Side-chain changes in a minibinder against a ChrR-like cupin

The starting design is a 65-residue, three-helix minibinder that rests its second helix and the following loop against a bacterial ChrR-like cupin domain-containing protein. All structures and binding effects here are predicted by computation, not measured at the bench.

Target: MTTTLHRLFGATVLTLLLTATGAYSEPLEASRLTPDELKWVVMPNGVARAYLAGDDKKPGVYAYLARIPANFKNLPHWHPDERVVTVISGTMYIGYGEQFDEGRLKALPAGSFWTEPAKQAHFTWAKTGEVVIYVVGMGPSGTTQVAPAGEKQ

Starting design: MTIEEEMEELREIIAKLEKKPPGDYRDQNLRMAKGILKILENGEADNPYFNKEELEKFIRQAKAQ

Folding the sequences together gives this model.
């Protein structure tokens, strides 16, 4: 009696199961924070941030507060993601474009709102004092400075 | 580059920028260089919002004039 070992073909069903390897968007966790629970970190440019949700270096929704020093100018720059911003306190002066232009600034007092469309250059000025803003975006984010055309002469 | 070498590069960049007349881009770069130097001097380079790759890029670009 010959035992024929039929290794049933492992015609391995090479069904490439697309395993969900790491979400393209990090899920939010339930969270509730009072102002006293915020952790402020000063960035190299002097703006402080307090992260509320997510991580702006990873895929997914992120949200943070930013405290902008008085007289701070953020020269023309853009972000790769769609961002929305609310003014919490103070007055932010904001314009769109690739050149800083005081004539294009609009004064946005507390309660105001602006958008930062992906890759659209904008600029800001905390002209009359410290500003606190609330930023929400869809990470990953970043900042690209616009080179000044006039400095080339 | 070591942290000490990066701090020395930043001090040289700051000195050069301080000799230039005030202007928007000069002032922005000066503020950035001083802020990075302060973080390094305070031993805070492990700050999750500190990016060493972007620091080294900033130094290279500032030195190229």
């Amino acid at each position: 009696m010959t035992t024929t070992l039929h290794r049933l073909f492992g015609a391995t069903v090479l069904t490439l199961l697309l395993t969900a390897t790491g979400a393209y968007s990090e899920p939010l966790e339930a969270s509730r924070l009072t102002p006293d629970e915020l952790k402020w970190v000063v960035m190299p440019n002097g703006v402080a941030r307090a992260y509320l949700a997510g991580d702006d270096k990873k895929p997914g929704v992120y949200a943070y507060l930013a405290r902008i020093p008085a007289n701070f100018k953020n020269l023309p720059h853009w972000h790769p993601d769609e961002r929305v911003v609310t003014v919490i306190s103070g007055t932010m002066y904001i314009g769109y474009g690739e050149q800083f232009d005081e004539g294009r600034l609009k004064a946005l007092p507390a309660g105001s709102f602006w958008t930062e469309p992906a890759k659209q250059a904008h600029f800001t000025w905390a002209k009359t004092g410290e500003v606190v803003i609330y930023v929400v975006g869809m990470g990953p984010s970043g900042t690209t400075q616009v080179a000044p055309a006039g400095e080339k002469q | 580059m070591t942290i000490e070498e990066e701090m020395e590069e930043l001090r040289e960049i700051i000195a050069k920028l301080e000799k230039k007349p005030p202007g928007d881009y000069r002032d922005q770069n000066l503020r950035m260089a001083k802020g990075i130097l302060k973080i390094l001097e305070n031993g805070e380079a492990d700050n999750p919002y500190f990016n060493k790759e972007e620091l080294e890029k900033f130094i290279r670009q500032a030195k190229a004039q």

Binder residues D24, Y25 and Q28 gather around target L75, R31 reaches the target backbone, and M32, I36 and I39 surround target P44. Each variant is built on the template, the best design so far. Residues belong to the binder unless marked as the target's.

1. D24 forms a salt bridge with target K73, R31 hydrogen-bonds to the backbone of target N45 and K73, and N47 has no steady contact. Are D24→S, R31→I and N47→L together likely to hurt binding? Yes, severely: no reliable bound arrangement is predicted. The lost polar contacts may be responsible, but no single change can be blamed.

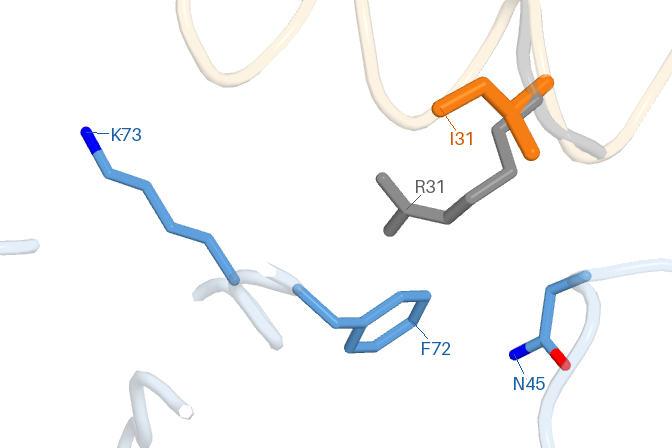
R31→I beside target N45, F72 and K73, with the old side chain gray, the new one orange and target residues blue. Throughout, dashed lines are the polar contacts of just the one model drawn; the text counts only contacts that most of the models share.

2. R31, on helix 2, also lies against target N45 and F72. Does R31→M alone raise, lower or preserve binding? It lowers predicted binding sharply, leaving the binder's placement uncertain. Methionine is long but cannot donate a side-chain hydrogen bond, which the target backbone here probably needs.

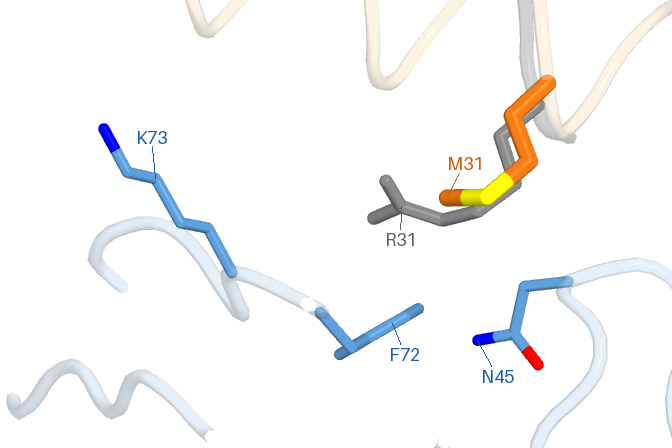
R31→M beside target N45, F72 and K73.

3. Q28, on helix 2, hydrogen-bonds to target Q145 and the backbone of target L75. How would affinity compare with only Q28→L? It is predicted to be far lower, and no convincing complex forms. Leucine is similar in size, so the missing amide is the likely cause.

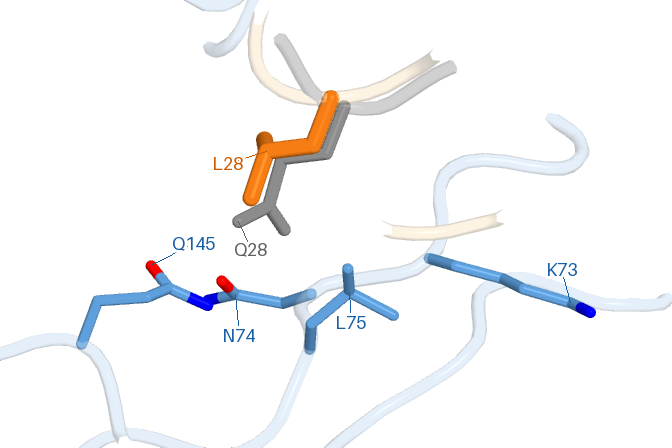
Q28→L near target L75 and Q145.

4. Y25, on helix 2, rests on target L75 and P148. Is Y25→G likely to hurt? Yes, predicted binding falls. Glycine only grazes target L75, and a new salt bridge from E54 to target K57 apparently cannot make up for the ring's nonpolar surface.

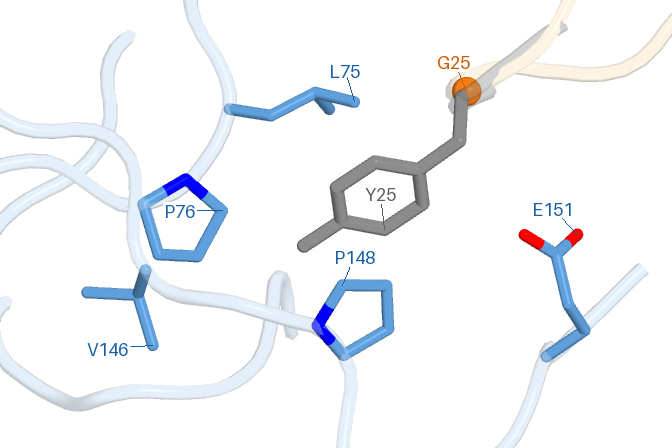
Y25→G near target L75 and P148.

5. Loop residue N47 has no lasting target contact. Does N47→M raise, lower or preserve binding? It roughly preserves predicted binding, and the template stays. Methionine brushes target V41 and V42, probably too lightly to matter.

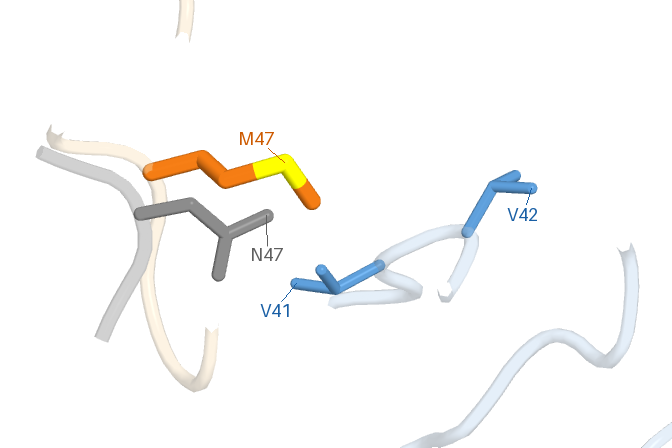
N47→M near target V41 and V42.

6. Imagine only R31→Q, replacing the arginine that bonds to the backbone of target N45 and K73. How would affinity compare? Predicted affinity is comparable, so arginine stays. Glutamine keeps the hydrogen bond and packing at target N45. Given methionine's result, that bond seems to be the important one.

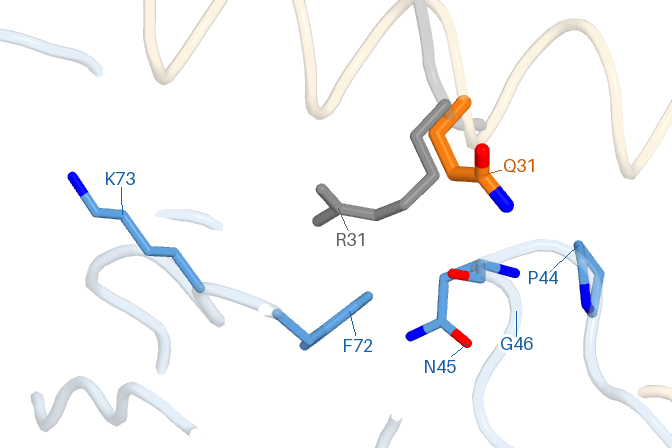
R31→Q beside target N45, F72 and K73.

7. G35, on helix 2, just touches target P44. Is G35→E likely to hurt? Yes, predicted binding is far worse, with no dependable placement. The helix probably passes too close to the target to admit a large, charged side chain.

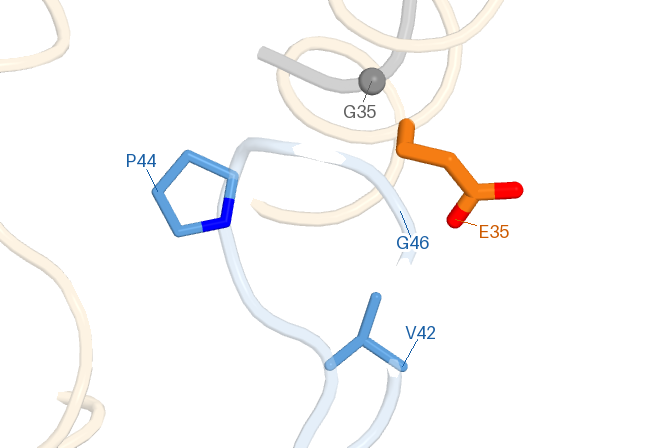
G35→E near target V42, P44 and G46.

8. I39, on helix 2, leans on target P44. Does I39→A raise, lower or preserve binding? Computed binding is about the same, and the change is not kept. Alanine loses the contact, while Y49 gains a hydrogen bond to the backbone of target Y51. Either I39 contributes little or the new bond compensates.

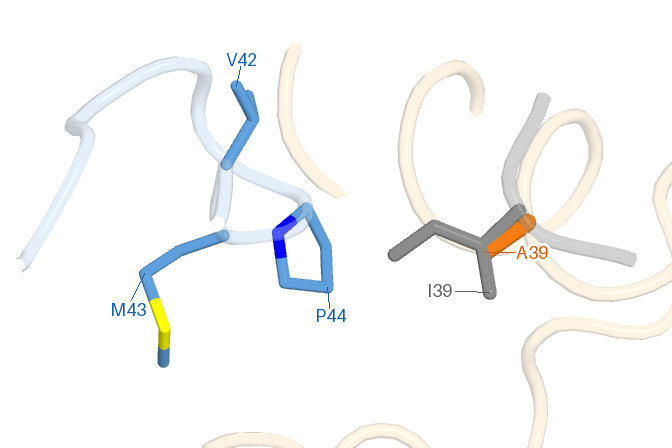
I39→A near target V42, M43 and P44.

9. I36 meets target P44, while loop residues K20 and N47 lack steady contacts. How would affinity compare with K20→E, I36→Y and N47→G? It is predicted to be roughly unchanged, and the template stands. Tyrosine still meets target P44 and the other two remain unengaged, suggesting that position 36 has room for a ring.

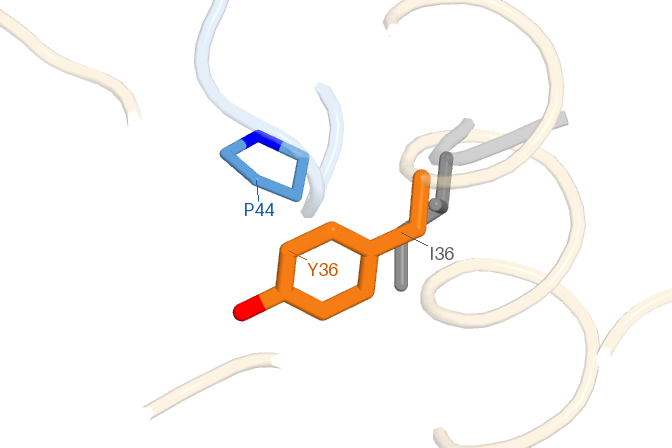
I36→Y beside target P44.

10. E12, on helix 1, has no steady target contact. Is E12→K likely to hurt? No, it is predicted to help, and K12 joins the template. Lysine makes no steady contact either, so the contacts do not explain the gain.

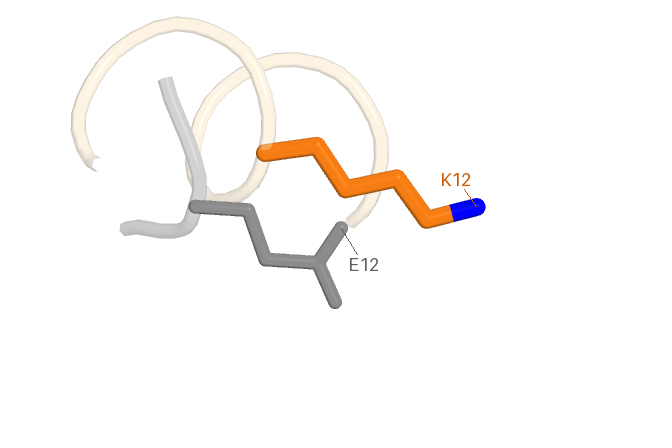
E12→K, with no target residue close enough to draw.

11. Q61, on helix 3, has no regular partner on the target. Does Q61→F raise, lower or preserve binding? It raises predicted binding and is carried forward. The ring lies along target Q145, V146 and A147. Y25 and K57 gain hydrogen bonds to the backbone of target V146 and T143, respectively, though L55 leaves target P44. Covering this target loop with a flat, nonpolar group plausibly extends the interface.

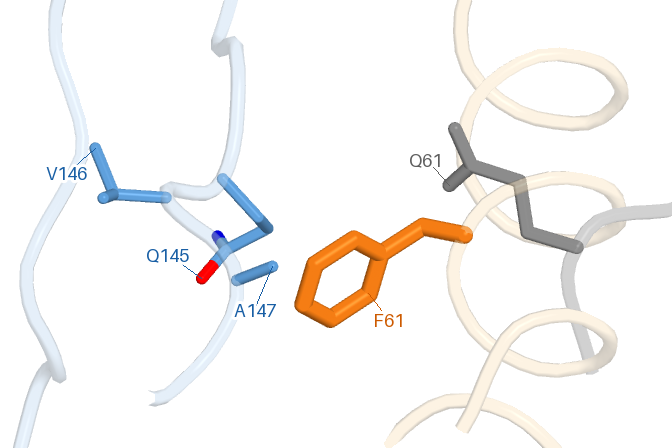
Q61→F beside target Q145, V146 and A147.

12. Y25 now contacts target L75, V146 and P148, F50 grazes target K57, and F61 covers target Q145 to A147. How would affinity compare with Y25→E, F50→Y and F61→Q? It is predicted to be far lower. E25 keeps the packing but not the hydrogen bond, Y50 and Q61 make no steady contact, and R31 loses its bond to target N45. Removing two rings from the same target loop may explain much of this, though the effects are not separated.

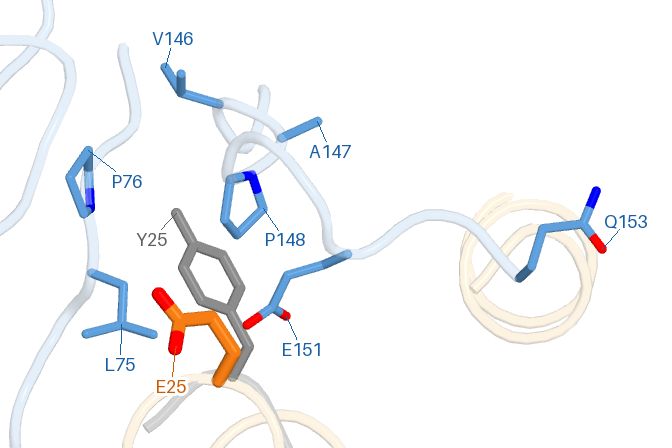
Y25→E near target L75, V146 and P148.

13. G35 sits by target P44, N51 rests on target K57, and E54 touches target G142 and bonds to the backbone of target T143. Are G35→D, N51→D and E54→N likely to hurt? Yes, greatly: no trustworthy complex is predicted. Crowding at position 35 would fit variant 7, but the other changes may contribute.

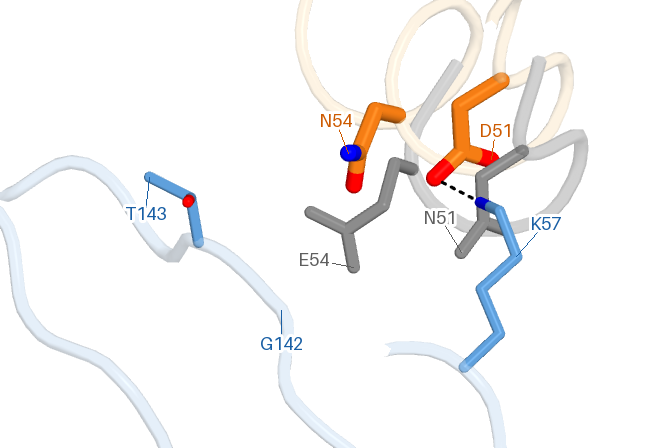
E54→N and N51→D near target K57, G142 and T143.

14. Y25 covers target L75 and P148 and bonds to the backbone of target V146. Does Y25→D raise, lower or preserve binding? It lowers predicted binding. Aspartate still touches target L75 and P148, but the hydrogen bond goes, as do those from Q28 to target Q145 and from E54 to target T143. A short, charged group probably suits this nonpolar patch poorly.

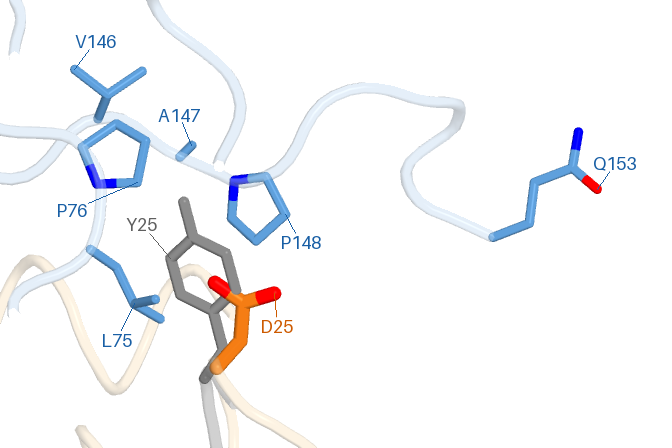
Y25→D near target L75, V146 and P148.

15. Imagine only Q28→W, replacing the amide that bonds to target L75 and Q145. How would affinity compare? Modelled affinity is far lower. Tryptophan presses against both without hydrogen-bonding, and R31 loses its bond to target K73. As with leucine, nonpolar bulk seems a poor substitute for glutamine's bonds.

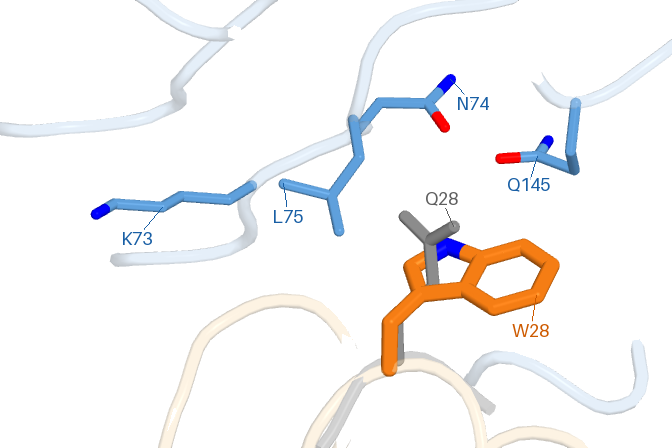
Q28→W near target K73, L75 and Q145.

16. I36 touches target P44, while in the loop Y49 lies on target V41 and Y51, and N51 on target K57. Are I36→Y, Y49→P and N51→T likely to hurt? No, they are predicted to help, and all enter the template. Y36 and T51 keep their predecessors' partners, P49 sits on target V41 and M43, and binder K57 gains packing on target T144, though a few contacts elsewhere lapse. Proline may stiffen the loop against a nonpolar strand, but no change can be credited alone.

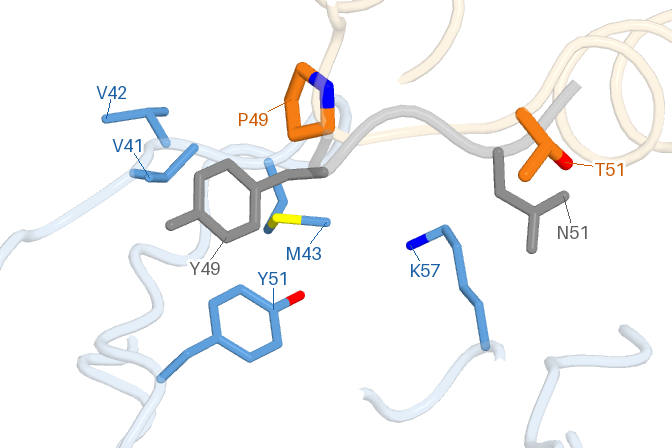
Y49→P and N51→T near target V41, M43, Y51 and K57.

17. Y36 lies against target P44. Does Y36→F raise, lower or preserve binding? It roughly preserves predicted binding, so tyrosine stays. Phenylalanine makes the same contact, suggesting that the hydroxyl adds little.

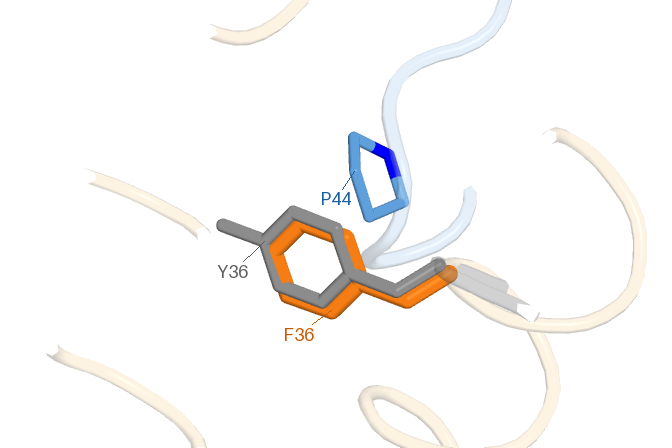
Y36→F beside target P44.

18. F61 covers target Q145, V146 and A147. How would affinity compare with only F61→Q? It is predicted to be lower. Glutamine makes no steady contact, and hydrogen bonds from Y25 to target V146 and from binder K57 to target T143 and T144 disappear. This mirrors variant 11 and suggests that the ring also steadies neighboring contacts.

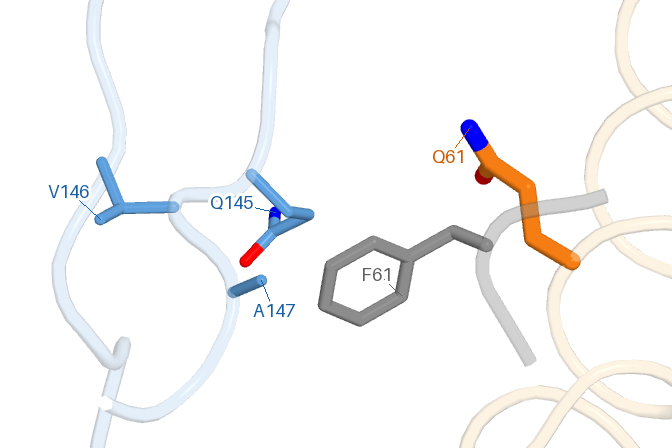
F61→Q beside target Q145, V146 and A147.

19. R31 bonds to the backbone of target N45 and K73 and touches target F72. Is R31→W likely to hurt? Yes, predicted binding falls. Tryptophan keeps only the bond and packing at target N45. Glutamine does the same without penalty in an earlier template, so the rigid, bulky ring may be the difficulty.

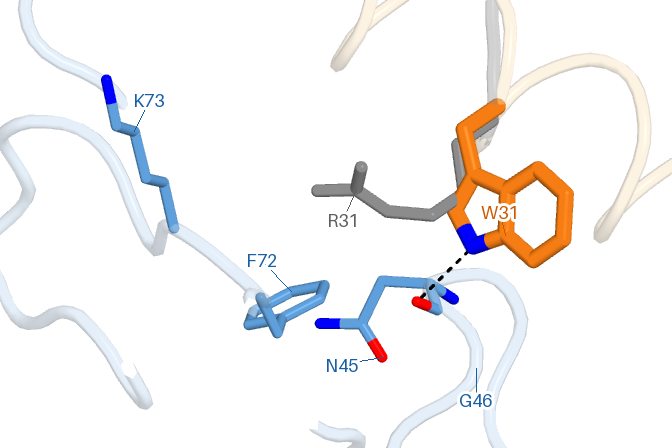
R31→W beside target N45, F72 and K73.

The best design is variant 16, which carries E12→K, I36→Y, Y49→P, N51→T and Q61→F. It is predicted to bind far better than the start, with a confidently modelled interface.

Final design: MTIEEEMEELRKIIAKLEKKPPGDYRDQNLRMAKGYLKILENGEADNPPFTKEELEKFIRFAKAQ

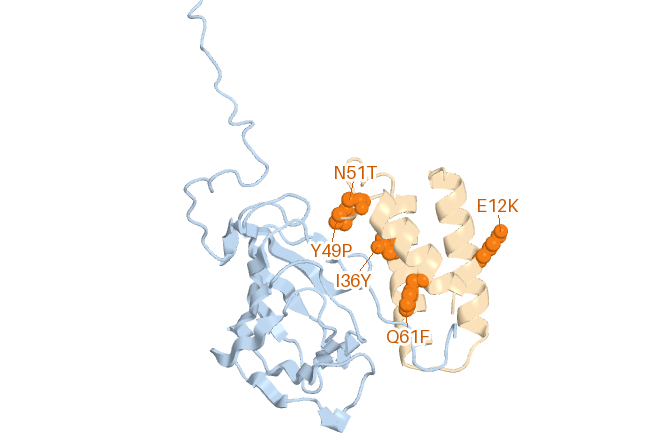
The final complex, with the target pale blue, the binder pale orange and side chains that differ from the start as orange spheres.

Against this target, the predictions favor a polar center on helix 2: glutamine at 28 for the backbone of target L75, and a flexible hydrogen-bond donor at 31, arginine or glutamine, for the backbone of target N45. Beside it they favor aromatic rings, with Y25 on target L75 and P148 and F61 along target Q145 to A147.

Around target P44, position 35 is best left as glycine, while 36 accepts isoleucine or an aromatic ring and 39 tolerates alanine. Y36, P49 and T51 are favored as a set, and K12 for reasons the contacts do not reveal. The predictions argue against nonpolar or bulky replacements at 28 and 31, acidic side chains at 35, and removing the rings at 25 and 61.